Mutating a minibinder against peptide deformylase

The binder covers a patch of peptide deformylase from Planctomycetota that is built from several loops, a short stretch of strand and parts of helices. Acidic side chains lie there among aromatic rings and small residues.

Target sequence: MEADPQSLEIVIHPHEVLRQQAEPVAAVTDEVRGVAGRMIELMHEAPGVGLAAPQVGLSWRLFVVNATGEPGDDVVFINPRFIELGRDQDVYDEGCLSLPEITVNVRRPTRAVIEAQGLDGEVFRLESDEFPARVWQHEYDHLDGVLIIDKMSPTDRIANRVALKALEEG

Starting binder, 84 residues: QKPESIEAFKEEFSEFVRKFKKSTGNPFLRYRLLARFIIEFIRKFEDDPDFREEIFEDLKDKAKKHNSSPYEQLLYIFRVYEKR

Computed backbone of the complex, before any changes:
Amino acid sequence: MEADPQSLEIVIHPHEVLRQQAEPVAAVTDEVRGVAGRMIELMHEAPGVGLAAPQVGLSWRLFVVNATGEPGDDVVFINPRFIELGRDQDVYDEGCLSLPEITVNVRRPTRAVIEAQGLDGEVFRLESDEFPARVWQHEYDHLDGVLIIDKMSPTDRIANRVALKALEEG
Amino acid sequence: QKPESIEAFKEEFSEFVRKFKKSTGNPFLRYRLLARFIIEFIRKFEDDPDFREEIFEDLKDKAKKHNSSPYEQLLYIFRVYEKR
Repeated sequence: MEADPQSLEIVIHPHEVLRQQAEPVAAVTDEVRGVAGRMIELMHEAPGVGLAAPQVGLSWRLFVVNATGEPGDDVVFINPRFIELGRDQDVYDEGCLSLPEITVNVRRPTRAVIEAQGLDGEVFRLESDEFPARVWQHEYDHLDGVLIIDKMSPTDRIANRVALKALEEG
Repeated sequence: QKPESIEAFKEEFSEFVRKFKKSTGNPFLRYRLLARFIIEFIRKFEDDPDFREEIFEDLKDKAKKHNSSPYEQLLYIFRVYEKR
């Protein structure tokens, strides 16, 4: 059964797919391209700077990023892997489209080198020591079933208690 | 209208970020609103590289001081659109 891009919607925690280990994309087919295109639309409509396939109900190792908000700056990452993560770290607040009203202060490496396939199936490599590196790591976490609520400090747990309880109790 | 000085820019930008943070807690959802503000400013002062550099340093200081992804995103956007 092929995924229907037009039926995709952003799923909200505690949807079970958000906690799954996503599977590699075997081939970059028209189905994969259609899903990526729809994910880009959903990311912009939200709006957001990134969206992972688990967030639209698909357990695929695929995410999309647009770090500037400009039309034409969308990048699709299929079967991504980090070649390098820097030793230096910074803490910044993060949010998630699948966790409305949740904000977490997350410590991450400031620099990353990432490899992935694009929509043409070809491998590409990107490096950044700026905002995109943080976005890539955030979206990559989704592929391993990791959410920013897993990274809350005690202070963050208190600050998010009401909103998180509301999400989990429906 | 648009800021006429660095001080006016800093005040208007700080107020915008403060108001936006109060209405939403998700910094990843704020990027479009903030990006338009900074891009229009950079375009307005395109011919004054010293002025743009001062704004860049202020954004960098604010990003570290406030531990805030909106400022980090704006630093990245600034670098993308920077001209010398």

All structures and binding effects here are computed, not measured, and may be mistaken. Each trial mutates the best binder so far, called the reference, and is compared with it. The first reference is the starting design, which has no reliably modelled position on the target.

1. A63Y in the binder's helix 3 and Y76L in helix 4 are together expected to reduce affinity. One adds an aromatic ring and the other removes one, but neither design docks convincingly, so contacts cannot explain the result. The reference stays.

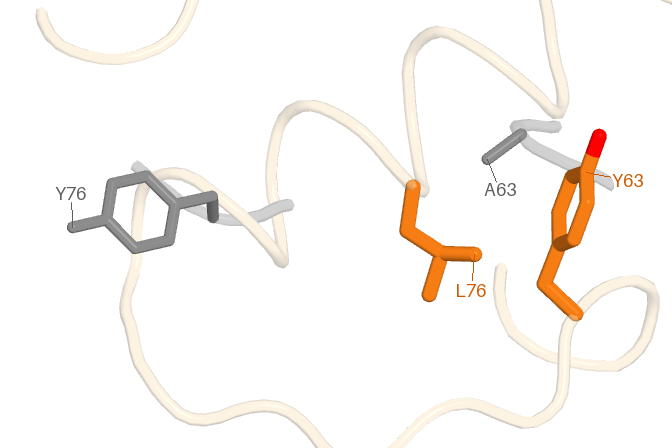
Y76L and A63Y, with the old binder laid onto the new pose and no target residue close enough to draw; close-ups show old side chains in gray, new ones in orange and target residues in blue. Only one of the repeated predictions is pictured each time, with dashes for its possible hydrogen bonds; the discussion ignores those that don't recur across predictions.

2. With Y31E in helix 2, A63V in helix 3, S68Q in a loop and E72D in helix 4, predicted affinity is lower. The set adds a negative charge and keeps an acid at position 72. The placement remains too uncertain to suggest a cause, and all four are dropped.

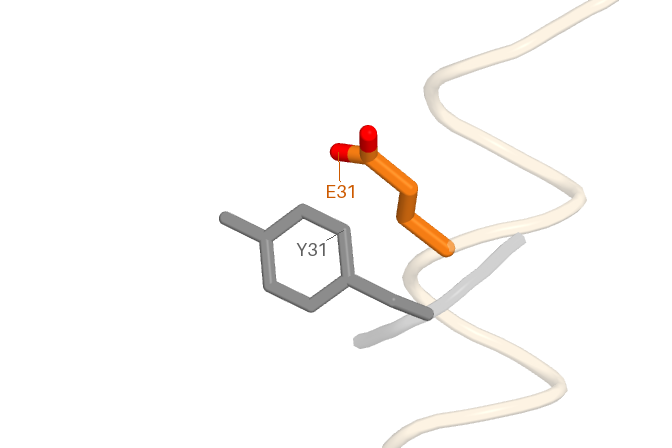
Y31E, with the old binder laid onto the new pose and no target residue within drawing range.

3. A63L alone is predicted to bind more weakly. It enlarges a small side chain in helix 3, but again there is no dependable interface to interpret. Alanine stays.

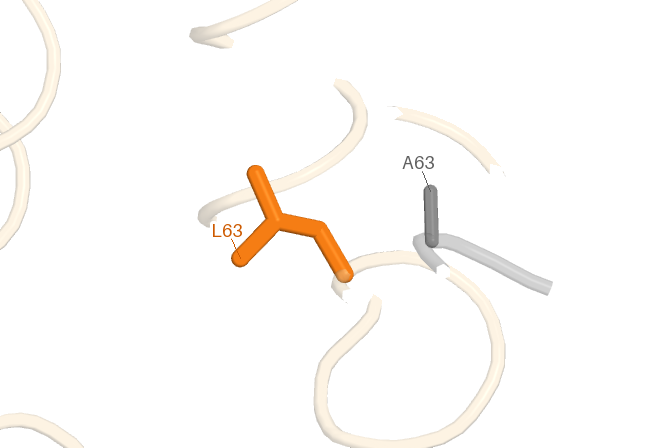
A63L, with the old binder laid onto the new pose and no target residue near enough to show.

4. E72H, in helix 4, is expected to enhance affinity. The binder now takes a well-defined position, with the histidine resting against the target's Y92 and F131 and hydrogen bonding to the F131 backbone. A polar ring can do both jobs, and it probably suits this aromatic spot in an acidic surface better than glutamate does. This design becomes the reference.

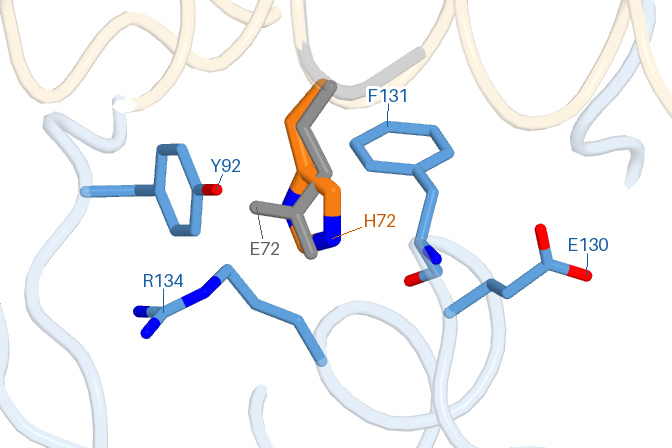
E72H with target residues Y92, E130, F131 and R134.

5. F37V and R43K in helix 2, with P70A and Q73N in helix 4, give a predicted gain. The shorter N73 keeps the glutamine's hydrogen bond to the backbone of target A67 and its packing on F131, and the binder's V80 gains contact with target T68. Position 37 has no lasting contact either way, K43 gives up a salt bridge to target E70, and A70 loses a faint contact with target D93. Removing proline may help the helix, but no single mutation can be credited. All four are carried forward.

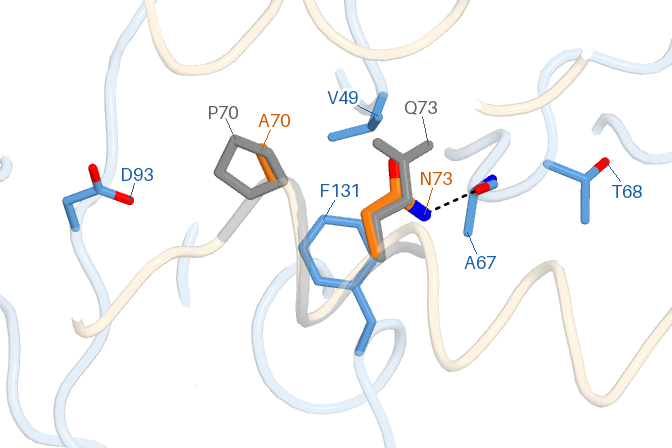
Q73N and P70A with target residues V49, A67, T68, D93 and F131.

6. S69H, in helix 4, brings a large predicted loss. Serine hydrogen bonds with both the backbone and the side chain of target D93, whereas histidine only leans on Y92. The binder shifts: its N67 loses target V91 and a backbone pairing with D93, and its H72 leaves Y92. New contacts from binder P27 to target D93 and E94, and a salt bridge from binder R30 to D93, do not compensate. The site seems to need a small polar residue, and serine is retained.

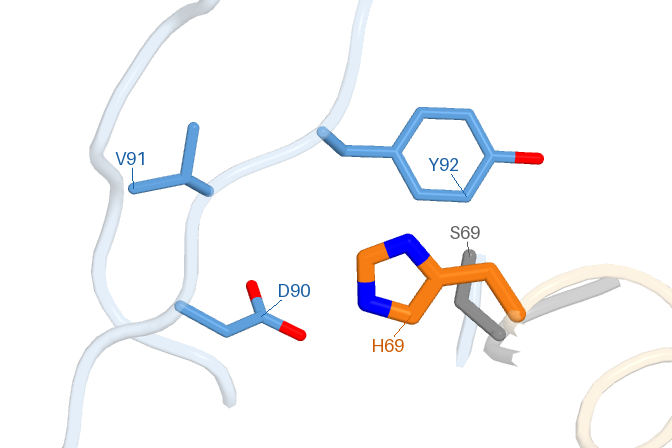
S69H, with the old binder laid onto the new pose, beside target residues D90, V91 and Y92.

7. I77F, in helix 4, is predicted to bind much more weakly. Isoleucine packs against target T68, but with phenylalanine the binder has no reliable placement. Both are hydrophobic, so the size or shape of the ring is the likely problem. The reference is unchanged.

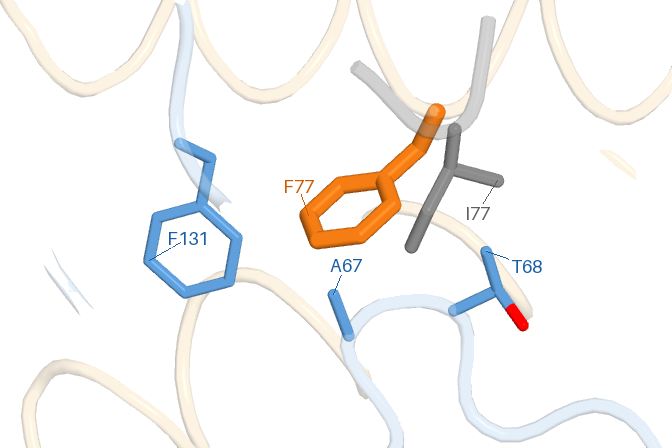
I77F with target residues A67, T68 and F131.

8. R32M in helix 2 and I77W in helix 4 are expected to reduce affinity sharply. In the reference, R32 lies against target P47 and I77 against T68; the variant no longer docks convincingly. Tryptophan may crowd the site as phenylalanine seems to, although the loss of arginine could also matter. Neither is kept.

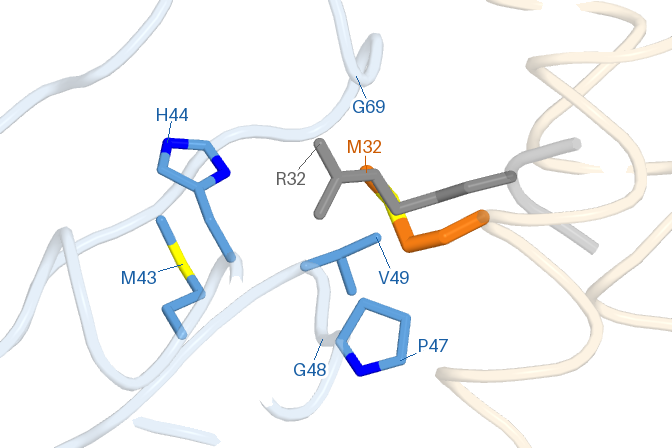
R32M with target residues M43, H44, P47, G48, V49 and G69.

9. With G25L and N67L in loops, A63E in helix 3 and I77R in helix 4, predicted affinity is far lower. The modelled interface becomes unreliable. In the reference, G25 has no lasting contact and A63 only grazes target Y92, but N67 packs on target V91 and pairs backbones with D93. Disturbing that loop, or placing a long charged side chain against target T68, could each be costly. The set is discarded.

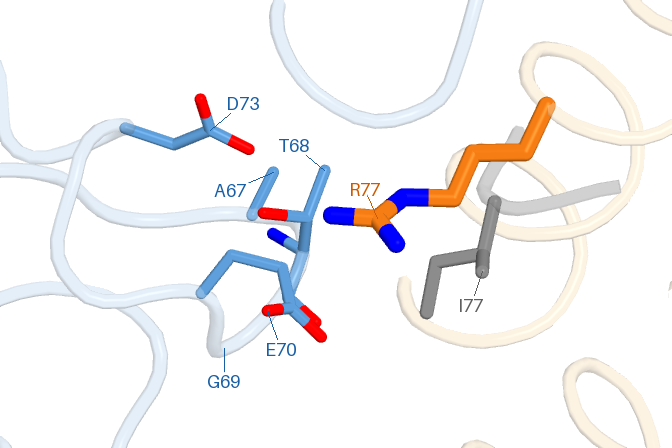
I77R, with the variant laid onto the earlier design's pose, near target residues A67, T68, G69, E70 and D73.

10. P27V in helix 2, K64L in helix 3, and H72F and I77D in helix 4 produce a large predicted loss. No clear binding position survives. P27 and K64 have little or no target contact in the reference, which points toward the other two. Phenylalanine cannot make the histidine's hydrogen bond to target F131, and aspartate replaces hydrophobic packing on T68 with a charge beside an acidic region. These effects cannot be separated, and the reference stands.

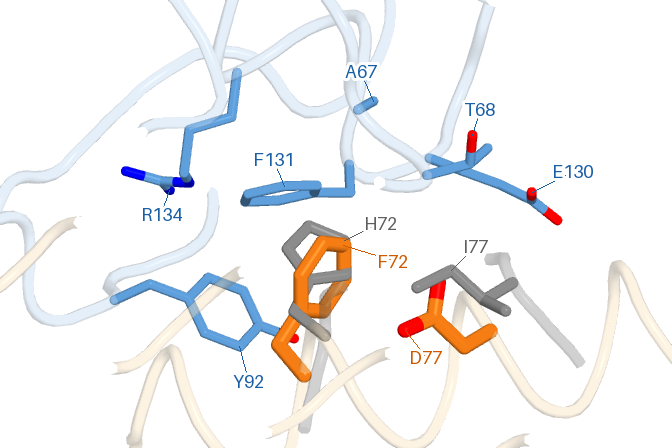
H72F and I77D with target residues A67, T68, Y92, E130, F131 and R134.

11. Y31A, in helix 2, is predicted to bind more tightly. The tyrosine makes no lasting target contact, yet the much smaller alanine packs on target F131. Binder P27 also reaches target D93 and E94, and binder R32 reaches H44, while binder Y76 loses T68 and F131 and binder V80 loses T68. Removing the ring plausibly lets helix 2 settle closer. This is the new reference.

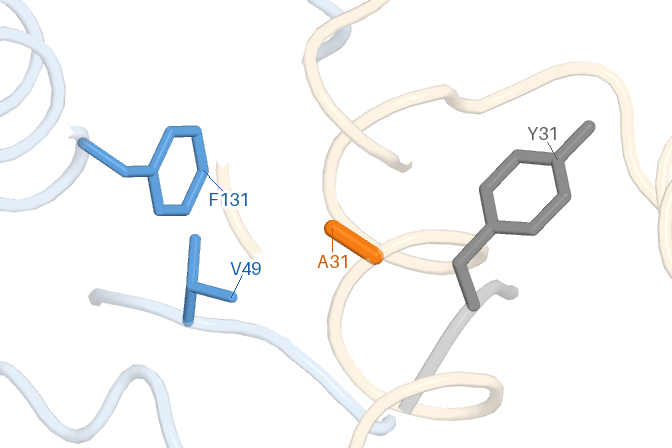
Y31A with target residues V49 and F131.

12. N26S in a loop, L33W in helix 2, and S69H and I77Y in helix 4 are expected to reduce affinity greatly. The original residues meet target G95, P47, D93 and T68, respectively, and the variant has no dependable placement. S69H and a ring at position 77 each brought a large predicted loss alone, so little can be learned about the other two mutations. None is adopted.

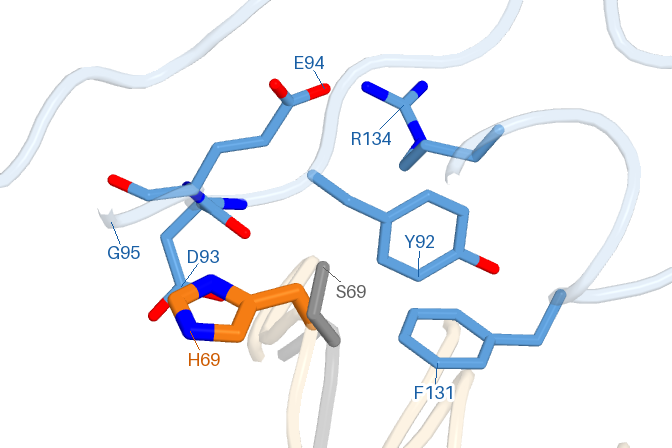
S69H, with the variant laid onto the earlier design's pose, near target residues Y92, D93, E94, G95, F131 and R134.

13. For R32Q, in helix 2, predicted affinity is lower. Arginine hydrogen bonds to target H44 and the G48 backbone, and lies along P47, G48 and G69. Glutamine keeps the G48 bond and the G69 contact and finds N66, V49 and T68, but leaves H44 and P47. Binder Y76 and V80 regain target T68, while binder A31, A35 and I39 lose F131, T68 and E70, respectively. Arginine's reach, and perhaps its charge, appears to seat helix 2 better, so it stays.

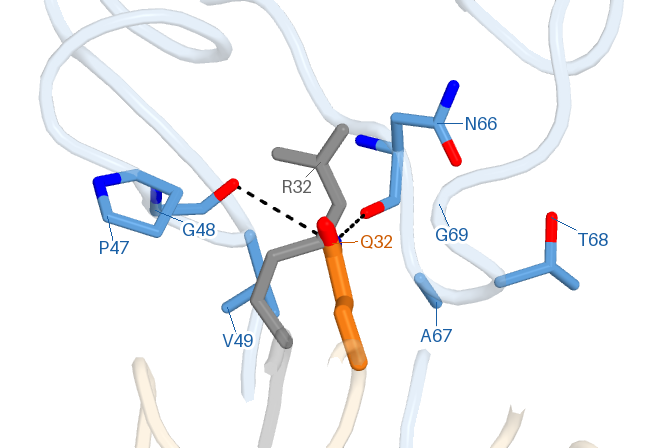
R32Q with target residues P47, G48, V49, N66, A67, T68 and G69.

14. I77V, in helix 4, leaves predicted affinity about the same. Valine still packs on target T68. Binder Y81 gains contact with target T68 and E70 and a hydrogen bond to D73, while binder R32 loses its packing on H44. A compact branched side chain seems sufficient here, but with no clear gain the reference keeps isoleucine.

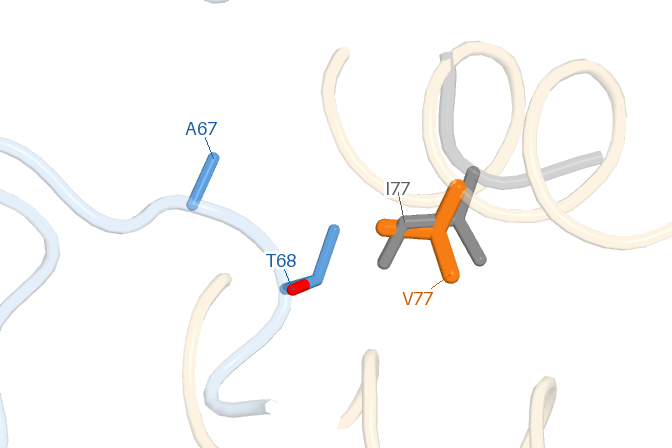
I77V with target residues A67 and T68.

15. G25T in a loop and L29T in helix 2 are together expected to enhance affinity. T25 preserves the glycine's backbone hydrogen bond to target T103 and adds a side-chain bond to E101. T29 packs on target P47 as leucine does, and also hydrogen bonds to its backbone. Each hydroxyl finds a partner while the old contact survives, which may explain the result, though neither mutation is tested alone. Both are kept.

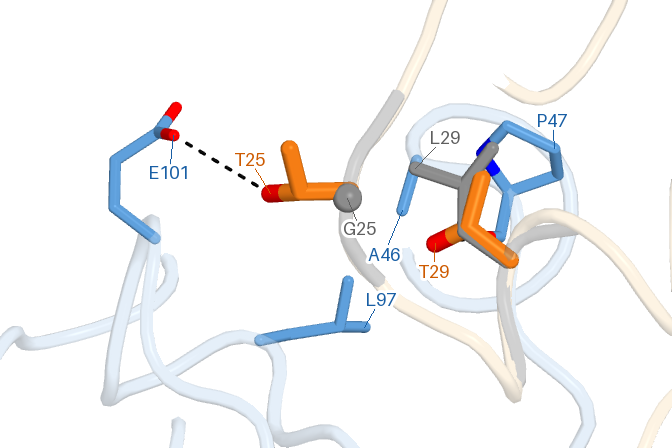
L29T and G25T with target residues A46, P47, L97 and E101.

The design from trial 15 is the best overall, carrying G25T, L29T, Y31A, F37V, R43K, P70A, E72H and Q73N. It has a well-defined modelled interface and is predicted to bind far more tightly than the starting design.

Final binder: QKPESIEAFKEEFSEFVRKFKKSTTNPFTRARLLARVIIEFIKKFEDDPDFREEIFEDLKDKAKKHNSSAYHNLLYIFRVYEKR

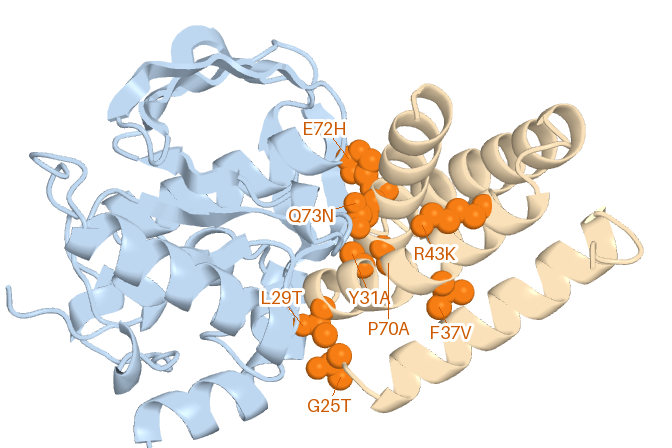
The whole final complex, with the target in pale blue, the binder in pale orange and side chains that differ from the start as orange spheres.

On this target, the predictions favor an interface carried by the binder's helices 2 and 4 and the loops leading into them. Target F131 is central, meeting binder F28, A31, S69, H72 and N73. Around it, the favored side chains are a small one at 31, a polar ring at 72 that also reaches target Y92, and serine at 69, which joins the backbone of binder N67 in holding target D93.

Toward the target's H44 and P47, the predictions favor a long arginine at binder position 32. Threonines at 25 and 29, supported only as a pair, supply hydrogen bonds to target E101 and the P47 backbone. Against target T68, position 77 suits isoleucine or valine. Binder R79 and R84 form modelled salt bridges with target E130 and D73, though neither is tested by mutation.

The predictions argue against bulky rings at binder positions 31, 69 and 77, against shortening R32 to glutamine, and against glutamate at 72. Charged residues at 77 also look unpromising, although they appear only alongside other mutations.